# Holding an arginine-rich helical face: a minibinder against a DUF4158 protein

How does a small protein grip a surface crowded with positive charge? Arginines invite acidic partners, but their long side chains also cover greasy patches that want close, uncharged contact. A binder here must serve both needs at once, and must also meet a neighboring loop rich in glycine, which offers little side chain to hold.

The target is a DUF4158 domain-containing protein from Pseudomonadota. The binder is an 82-residue helical minibinder. Every structure and every change in binding described here is computed, not measured.

Target sequence: MLTSDQSGLLQGMTDKGRLGFAVQLKFMELYGRFPESLEELDQNAVQWLATQLGTTTDTLSSYELGGRQGQRHRRTIRIFLGFRRATGTDLRQLAQWLCDDVLPLDPQVRHGHDMALDWCRTHHLEPPAGDHLDRVIRSAVHRYETQQLATIHARLSATNKSAVDRLLASEETDREESLNKNRQPSPLAISKPTLAKPTSIVC

Starting binder sequence: DELEELARKVAHTPAEIVFALFAIDVIEDLVRYRGYTVQEGIDKVRELAKNGDADALINALKSDQDREDLRSFLQVHPEILN

This is the structural model for those sequences.
């Protein structure tokens, strides 16, 4: 499971840190983020790594993800794998992509969240911590909804312009006026997405 | 962290990556506990590494775990100190 380059990162590590490092390394390779707790880990994968390293899973119980050792390991892994933290420019690109390419196909916030995580992983970007990613996704949803409302408004305005143009050409004013009264409210309800709470960003 | 970006620019091998991140921890402890500015910490670590003074690097770290980690690394990679 470990490459020769990855095994080189482990040379010189104490037994207490080796399994924790390997676990964080493989999790980052698979998911594009670090685990928030040891409970997120697949125990079969942890056991496999422990066997490959010639140690036991017991050394993991004392490994603190938030401690200095664990955080140094994350920095090492980011550099080794070529990941960097997402910048404001990256997040604006993500929001634009969500708005243009993801939300028109499925405007669900949960789908946007999963796609955002995948987008970050494939671009070698560690997603922002806490609720910052959620705010980016909500901003993209809001922009998408605003664009949908503007499109509906532009369509209604074009319809009214067409009716006026026909009246000037055909002199059928009374019929066109009665038709326009029936077009005011329904399309706006369609553009409102169902918002799910973003609890899945942790996993 | 600007120091992490510096590590990206200068570290090319796995051993160099690991040492660069230990060096960041040494700088942090020099700043936090020994009254160094960030630049003084950088310069001190460069000086100690150039002189091959592994013990001084190890002893600059505050915690016993960090000292043990760096000591173990430098025993396997003595070549990293030039």
């Amino acid at each position: 499971m470990l490459t020769s380059d990855q095994s080189g990162l482990l040379q010189g590590m104490t037994d207490k840190g080796r399994l924790g490092f390997a676990v964080q390394l493989k999790f980052m390779e698979l998911y594009g983020r670090f685990p928030e707790s040891l409970e997120e880990l697949d125990q079969n994968a942890v056991q496999w790594l422990a066997t490959q390293l010639g140690t036991t899973t017991d050394t993991l119980s004392s490994y603190e993800l938030g401690g200095r050792q664990g955080q140094r390991h994350r920095r090492t892994i980011r550099i080794f794998l070529g990941f960097r933290r997402a910048t404001g420019t990256d997040l604006r690109q993500l929001a634009q992509w969500l708005c243009d390419d993801v939300l028109p196909l499925d405007p669900q916030v949960r789908h946007g969240h999963d796609m955002a995580l995948d987008w970050c992983r494939t671009h070698h970007l560690e997603p922002p911590a806490g609720d910052h990613l959620d705010r980016v996704i909500r901003s993209a949803v809001h922009r998408y909804e605003t664009q949908q409302l503007a499109t509906i408004h532009a369509r209604l305005s074009a319809t009214n312009k067409s009716a006026v143009d026909r009246l000037l050409a055909s002199e059928e004013t009374d019929r066109e006026e009665s038709l326009n009264k029936n077009r005011q409210p329904s399309p706006l309800a369609i553009s409102k997405p169902t918002l799910a709470k973003p609890t899945s960003i942790v996993c | 962290d600007e120091l992490e970006e510096l590590a990206r620019k200068v570290a090319h091998t796995p051993a160099e990556i690991v040492f660069a991140l230990f060096a960041i921890d040494v700088i942090e402890d020099l700043v936090r506990y020994r009254g160094y500015t960030v630049q003084e910490g950088i310069d001190k670590v460069r000086e100690l590494a150039k002189n091959g003074d592994a013990d001084a690097l190890i002893n600059a770290l505050k915690s016993d775990q960090d000292r043990e980690d760096l000591r173990s690394f430098l025993q396997v990679h003595p070549e990293i100190l030039n």

The target's arginines 68, 72, 75 and 78 line one helix, with Ile79 and Phe80 at its end; the glycine-rich loop runs through Gln11, Gly12 and Thr14. In the starting model, the binder's helix 2 lies along the arginine helix. Its Asp25, Glu28 and Asp29 form salt bridges there, while its Ile17 and Leu21 make nonpolar contacts. Helix 5 reaches the loop through Ser72, Phe73 and Val76. Helix 1 adds Glu4 and Arg8.

Each mutant below is compared with the incumbent, the best design so far.

## Isoleucine 24 to proline, aspartate 29 to lysine

Does changing isoleucine 24 to proline and aspartate 29 to lysine leave the binder's affinity intact? No, predicted affinity drops by a large margin, and the incumbent stays. Both positions are in helix 2, where Ile24 grazes the target's Arg75 and Asp29 forms a salt bridge with Arg68. The mutant's modelled placement is too uncertain for its new contacts to be read. A likely reason is that proline disrupts a helix, while lysine brings positive charge towards arginine; the two effects cannot be separated.

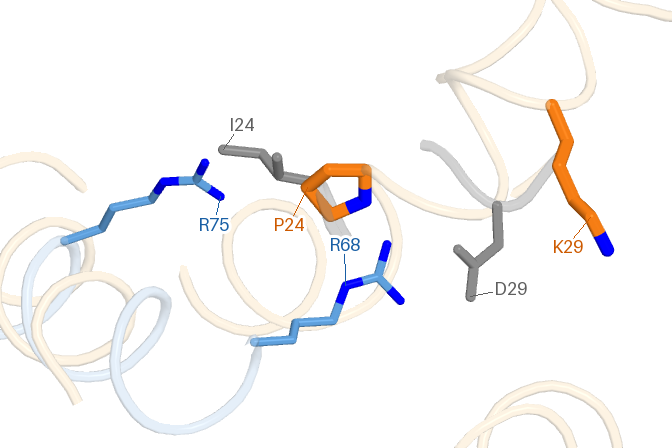
Close-up of isoleucine 24 to proline and aspartate 29 to lysine, laid onto the earlier design's pose, with old side chains gray, new ones orange, and the target's Arg68 and Arg75 blue. Here and below, any dashes link polar atoms that lie close in one sampled model; the text counts only contacts that most of the models share.

## Aspartate 1 to glutamine, isoleucine 17 to tryptophan

For binding to the target, is the mutant with aspartate 1 to glutamine and isoleucine 17 to tryptophan an upgrade or a downgrade? A downgrade, predicted to be large, so the incumbent remains. Ile17, in helix 2, nestles against the target's Thr76, Ile79 and Phe80; Trp17 keeps only Ile79. At the binder's loose start, Asp1 has a slight contact with Arg85, and Gln1 has none that lasts. The binder's Arg8 also loses its contact with Arg84. Tryptophan is probably too bulky for the space isoleucine fills.

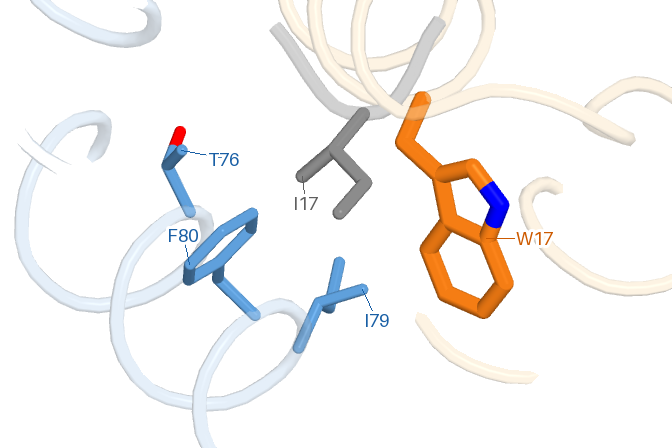
Close-up of isoleucine 17 to tryptophan, with the target's Thr76, Ile79 and Phe80.

## Glutamate 68 to arginine, phenylalanine 73 to tyrosine

Briefly: glutamate 68 to arginine with phenylalanine 73 to tyrosine, and binding? The pair is predicted to impair it badly, and the incumbent is kept. Both residues sit in helix 5, facing the target's loop. Glu68 rests on Thr14, a contact Arg68 does not hold. Phe73 and Gly12 share a backbone-to-backbone hydrogen bond; with Tyr73 that bond is gone, though the residue still touches Gly12. The binder's His77 gains a hydrogen bond to the backbone of Gln11, evidently not enough to compensate. Added positive charge near a positive target may contribute, but the replacements are not isolated.

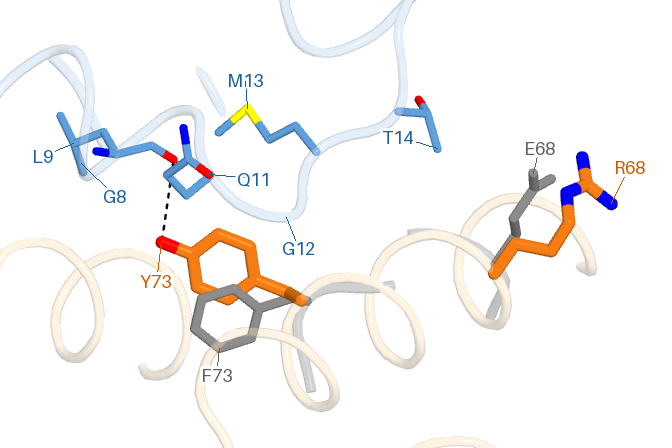
Close-up of phenylalanine 73 to tyrosine and glutamate 68 to arginine, with the target's Gly8, Leu9, Gln11, Gly12, Met13 and Thr14.

## Leucine 21 to methionine, valine 76 to arginine

Explain what leucine 21 to methionine and valine 76 to arginine do to the binding of the binder. Together they leave it about unchanged, by prediction, and the incumbent holds its place. In helix 2, Leu21 lies against the target's Arg72, Arg75 and Ile79. Met21 keeps all three and adds Thr76, plus a hydrogen bond from its own backbone to Arg75. In helix 5, Val76 sits snugly on Gln11 and Gly12, whereas Arg76 only brushes the loop. Methionine is also long and nonpolar, which probably explains why the helix 2 contacts survive.

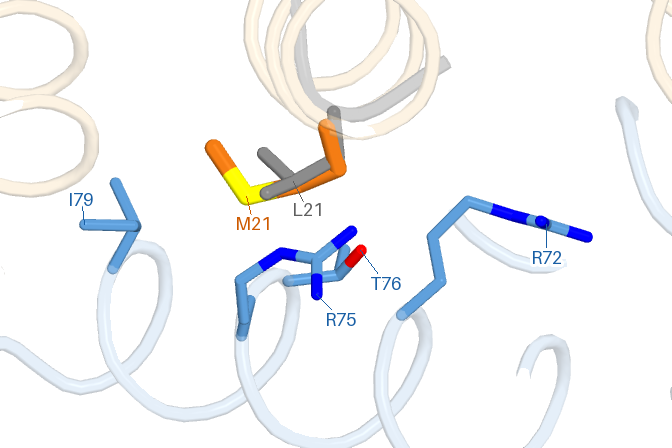
Close-up of leucine 21 to methionine, with the target's Arg72, Arg75, Thr76 and Ile79.

## Leucine 61 to phenylalanine, glutamine 65 to glycine

Does replacing leucine 61 with phenylalanine and glutamine 65 with glycine leave the affinity of the binder intact? Yes, predicted affinity is about the same; the incumbent is not displaced. Leu61, in a loop, has only a marginal contact with the target's Arg68, and Phe61 does no more. Gln65, in helix 5, leans on Gln69, but Gly65 has no side chain to do so. The binder's Asp66 also loses its salt bridge with Arg72. The small predicted effect suggests that the original Gln65 contact contributes little.

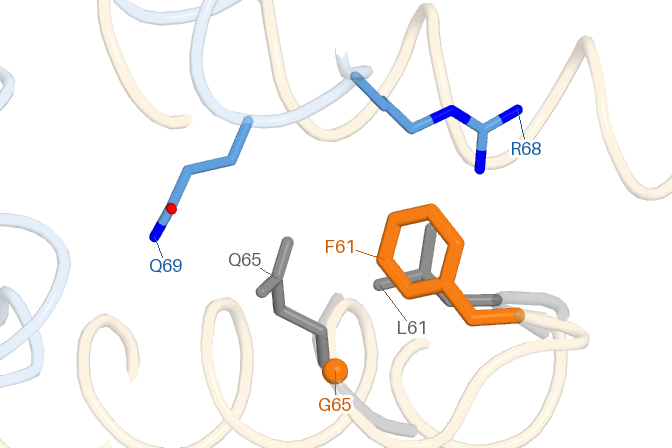
Close-up of leucine 61 to phenylalanine and glutamine 65 to glycine, with the target's Arg68 and Gln69.

## Phenylalanine 22 to tyrosine, phenylalanine 73 to tryptophan

Is the mutant with phenylalanine 22 to tyrosine and phenylalanine 73 to tryptophan an upgrade or a downgrade for binding to the target? Neither; it is a predicted sideways move, and the incumbent stays. In helix 2, Tyr22 keeps Phe22's contact with the target's Arg72. In helix 5, Trp73 preserves the backbone pairing with Gly12 and adds side-chain contact there. The binder's Arg8 gives up its contacts with Ile79 and Arg84. Both replacements remain aromatic, which may be why their own contacts persist.

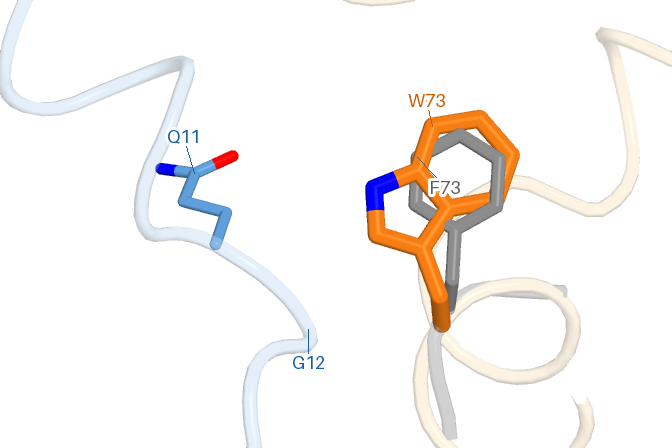
Close-up of phenylalanine 73 to tryptophan, with the target's Gln11 and Gly12.

## Glutamine 65 to glutamate, histidine 77 to asparagine

Briefly: glutamine 65 to glutamate with histidine 77 to asparagine, and binding? The pair is predicted to improve it, and this mutant becomes the new incumbent. In helix 5, Gln65 touches the target's Gln69; Glu65 instead forms a salt bridge with Lys16. Just beyond that helix, His77 barely reaches Gln11, while the side chain of Asn77 hydrogen-bonds to Gln11's backbone. The binder's Pro14 and Val18 also gain contacts with Gly8 and Leu9. Opposite charges at Glu65 and Lys16 offer a plausible reason, but credit belongs to the pair.

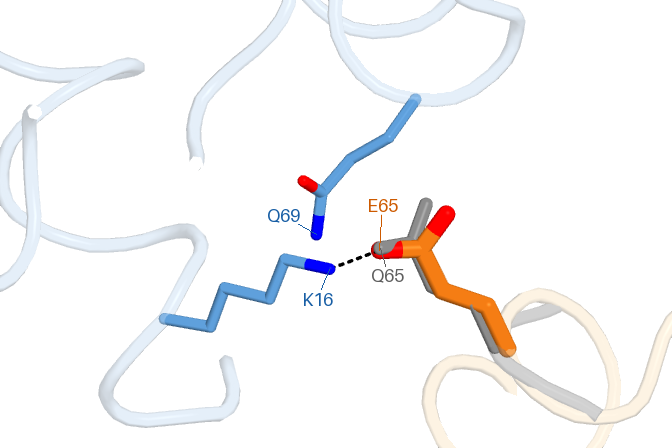
Close-up of glutamine 65 to glutamate, with the target's Lys16 and Gln69.

## Alanine 7 to methionine, isoleucine 17 to phenylalanine

Explain what alanine 7 to methionine and isoleucine 17 to phenylalanine do to the binding of the binder. They are predicted to impair it severely, and the incumbent is retained. Ala7, in helix 1, lightly meets the target's Ile79; Met7 has no lasting contact. In helix 2, Phe17 keeps Ile79 but loses Ile17's hold on Thr76 and Phe80. Helix 1 suffers too: Glu4 loses its salt bridge with Arg78, and Arg8 its hydrogen bond to the backbone of Phe83. The added bulk probably fits poorly, though either replacement could be responsible.

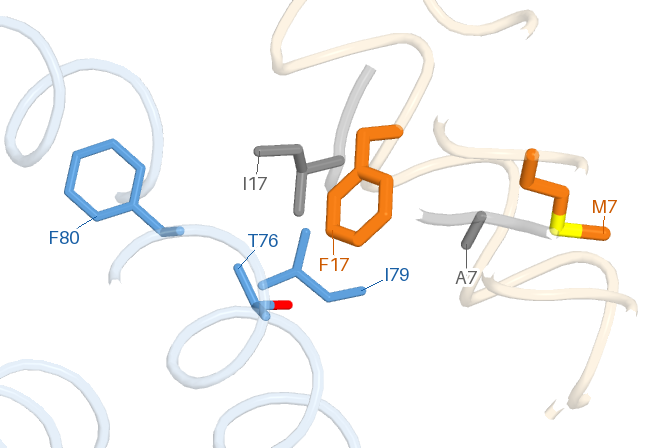
Close-up of isoleucine 17 to phenylalanine and alanine 7 to methionine, with the target's Thr76, Ile79 and Phe80.

## Arginine 8 to lysine, serine 72 to proline

Does the change of arginine 8 to lysine and serine 72 to proline leave the binder's affinity intact? No, affinity is predicted to fall sharply, and the incumbent stays. Arg8, in helix 1, hydrogen-bonds through its side chain to the backbone of the target's Phe83. Ser72, in helix 5, does the same to Gly12. The mutant has no trustworthy modelled placement, so the fate of either bond is unknown. Proline within a helix is the likelier suspect, since lysine keeps arginine's charge, but the pair does not prove it.

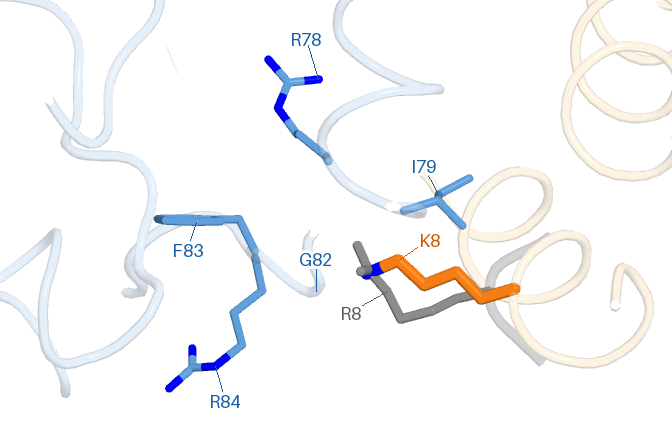
Close-up of arginine 8 to lysine, with the target's Arg78, Ile79, Gly82, Phe83 and Arg84.

## Aspartate 1 to asparagine, leucine 21 to serine

For binding to the target, is the mutant with aspartate 1 to asparagine and leucine 21 to serine an upgrade or a downgrade? An upgrade, by prediction, and it becomes the new incumbent. Leu21 makes nonpolar contact with the target's Arg72, Arg75 and Thr76. Ser21 trades most of this for hydrogen bonds to Arg75, Thr76 and the backbone of Arg72, and still touches Thr76. Asn1 has no steady contact, much like Asp1. Elsewhere, Ile24 settles against Arg75, while Glu28 loses its salt bridge with Arg68. A small polar side chain may suit this polar stretch, although Asn1 came with it.

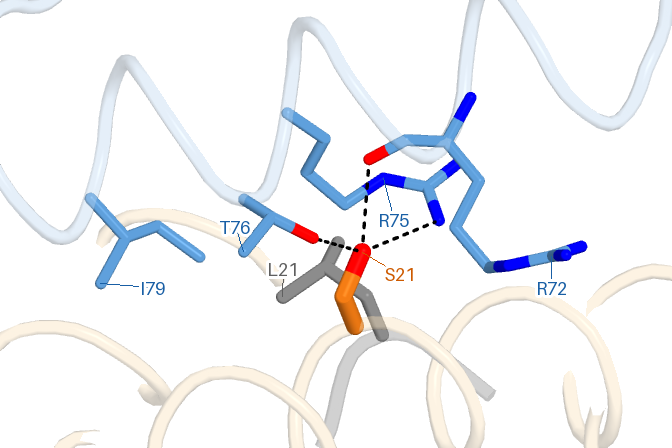
Close-up of leucine 21 to serine, with the target's Arg72, Arg75, Thr76 and Ile79.

## Glutamate 4 to asparagine, phenylalanine 73 to leucine

Briefly: glutamate 4 to asparagine with phenylalanine 73 to leucine, and binding? A large predicted impairment, so the incumbent stands. In helix 1, Glu4 forms a salt bridge with the target's Arg78 and rests on Arg75. Asn4 hydrogen-bonds to Arg75 and meets Ile79, but has no charge to offer Arg78. In helix 5, Leu73 touches Gln11 and loses the backbone pairing that Phe73 has with Gly12. Ser21 also loses two of its hydrogen bonds. The missing negative charge is one plausible cause, but the Phe73 replacement is another.

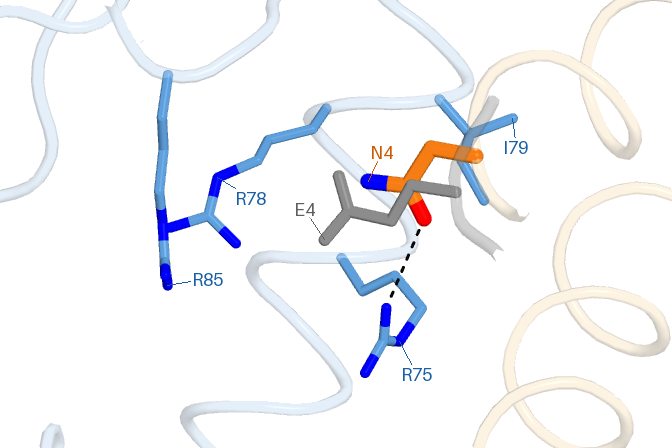
Close-up of glutamate 4 to asparagine, with the target's Arg75, Arg78, Ile79 and Arg85.

## Aspartate 25 to glutamate, valine 76 to glutamine

Explain what aspartate 25 to glutamate and valine 76 to glutamine do to the binding of the binder. They are predicted to leave it about unchanged, and the incumbent is kept. In helix 2, Asp25 forms salt bridges with the target's Arg68, Arg72 and Arg75; Glu25 holds only Arg72, while Glu4 picks up Arg75. In helix 5, Gln76 still touches Gly12 and gains a hydrogen bond from its backbone to Gln11. Glutamate keeps the negative charge, which may be what matters most at position 25.

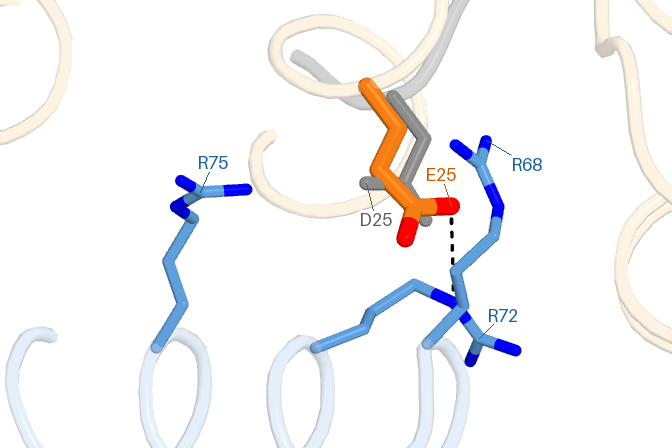
Close-up of aspartate 25 to glutamate, with the target's Arg68, Arg72 and Arg75.

## Aspartate 25 to glutamate, glutamate 28 to asparagine

Does the combination of aspartate 25 to glutamate and glutamate 28 to asparagine leave the binder's affinity intact? Yes, predicted affinity stays about the same, and the incumbent does too. Both sites are in helix 2. This time Glu25 forms salt bridges with the target's Arg68 and Arg75. Glu28 has a salt bridge with Arg75, which the uncharged Asn28 reduces to a faint contact. The remaining acids probably cover for the lost charge.

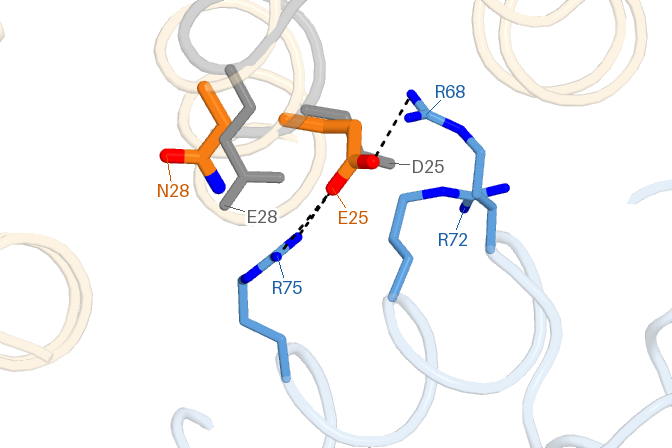
Close-up of aspartate 25 to glutamate and glutamate 28 to asparagine, with the target's Arg68, Arg72 and Arg75.

## Isoleucine 24 to glutamine, leucine 61 to tryptophan

Is the mutant with isoleucine 24 to glutamine and leucine 61 to tryptophan an upgrade or a downgrade for target binding? A downgrade, plainly, in the prediction; the incumbent remains. In helix 2, Gln24 keeps Ile24's contact with the target's Arg75 and adds a hydrogen bond. In its loop, Trp61 reaches Arg72, where Leu61 only skims Arg68. Ser21 loses hydrogen bonds to Arg75 and to Arg72's backbone, and Glu65 lets go of Gln69. With contacts both gained and lost, the model does not clearly explain the result.

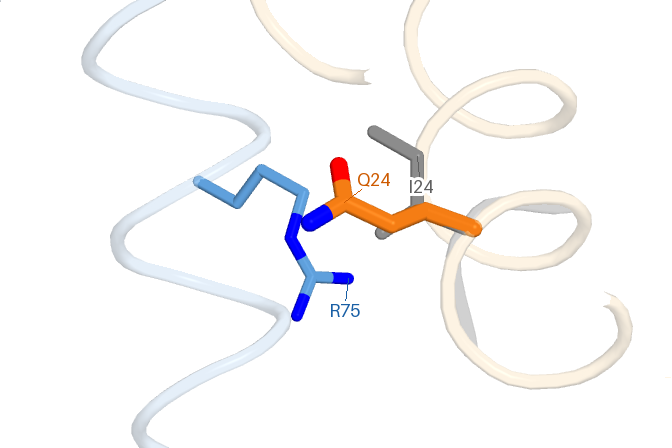
Close-up of isoleucine 24 to glutamine, with the target's Arg75.

## Serine 21 to alanine, arginine 46 to lysine

Briefly: serine 21 to alanine with arginine 46 to lysine, and binding? No real effect is predicted, and the incumbent stays. In helix 2, Ala21 drops all of Ser21's hydrogen bonds but still touches the target's Arg72 and Thr76. Position 46, in helix 3, has no steady target contact with either residue. Serine's hydrogen bonds therefore seem less important than they look; perhaps small size is what counts at position 21.

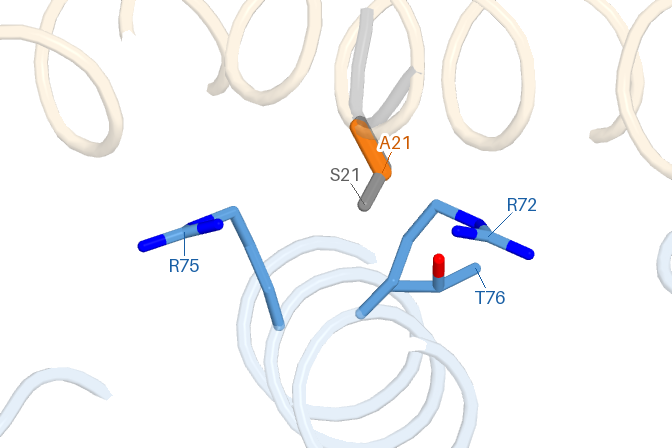
Close-up of serine 21 to alanine, with the target's Arg72, Arg75 and Thr76.

## Glutamate 65 to threonine, glutamate 68 to valine

Explain what glutamate 65 to threonine and glutamate 68 to valine do to the binding of the binder. They leave it about unchanged, by prediction, so the incumbent is not replaced. Both lie in helix 5. Thr65 loses Glu65's salt bridge with the target's Lys16 and its contact with Gln69. Val68 has the same marginal contact with Thr14 as Glu68. The Lys16 salt bridge is probably worth little by itself.

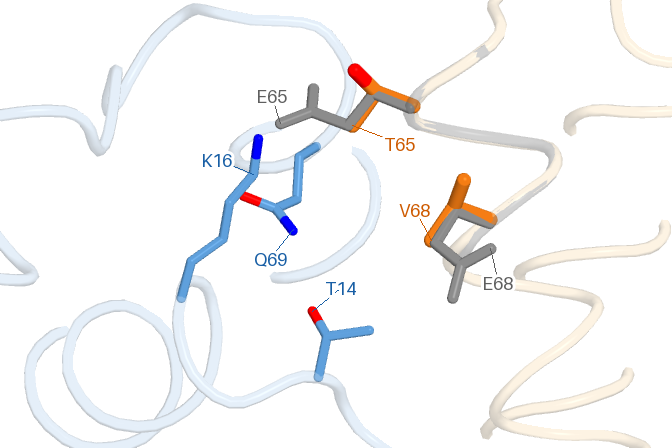
Close-up of glutamate 65 to threonine and glutamate 68 to valine, with the target's Thr14, Lys16 and Gln69.

## The final design

The best design overall carries four replacements: aspartate 1 to asparagine, leucine 21 to serine, glutamine 65 to glutamate and histidine 77 to asparagine. It is predicted to bind far better than the start, with a confidently modelled interface.

Final binder sequence: NELEELARKVAHTPAEIVFASFAIDVIEDLVRYRGYTVQEGIDKVRELAKNGDADALINALKSDEDREDLRSFLQVNPEILN

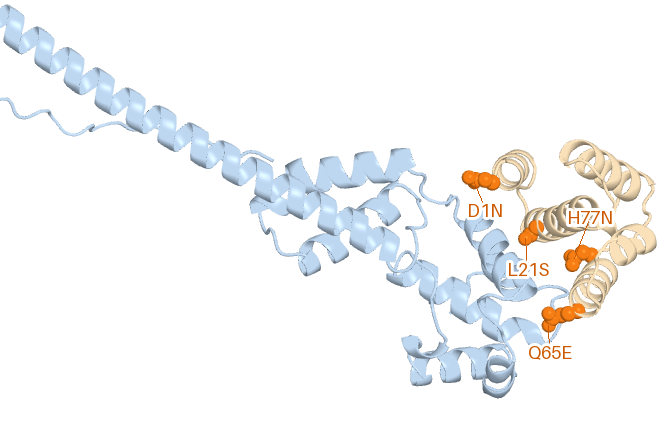
The whole final complex, with the target pale blue, the binder pale orange, and the side chains that differ from the start shown as orange spheres.

## What this target wants from a binder

The predictions favor negative charge facing the target's arginine helix. Asp25, Glu28, Asp29 and Asp66 supply it in the final model, along with Glu4 from helix 1. Aspartate and glutamate appear interchangeable at position 25, and losing the charge at 28 looks tolerable while its neighbors remain.

Between the arginines and Phe80, position 17 favors isoleucine: both larger aromatic replacements come with steep predicted losses, though each had a partner. Position 24 also seems best left as isoleucine, with the same caution. Position 21 accepts several side chains, and the predictions lean towards a small one.

Against the glycine-rich loop, Phe73 and its backbone pairing with Gly12 look worth keeping. Tryptophan retains that pairing without predicted cost, whereas the tyrosine and leucine mutants lose it and fare much worse, again with other changes present. Position 76 is forgiving. Asn77 is promising but never tested apart from Glu65, whose own contribution remains unclear.

What to avoid, on these predictions, is proline inside the contacting helices, extra bulk at position 17, and new positive charge facing the arginines. The evidence for each comes from paired replacements, so these are sound first guesses rather than settled rules.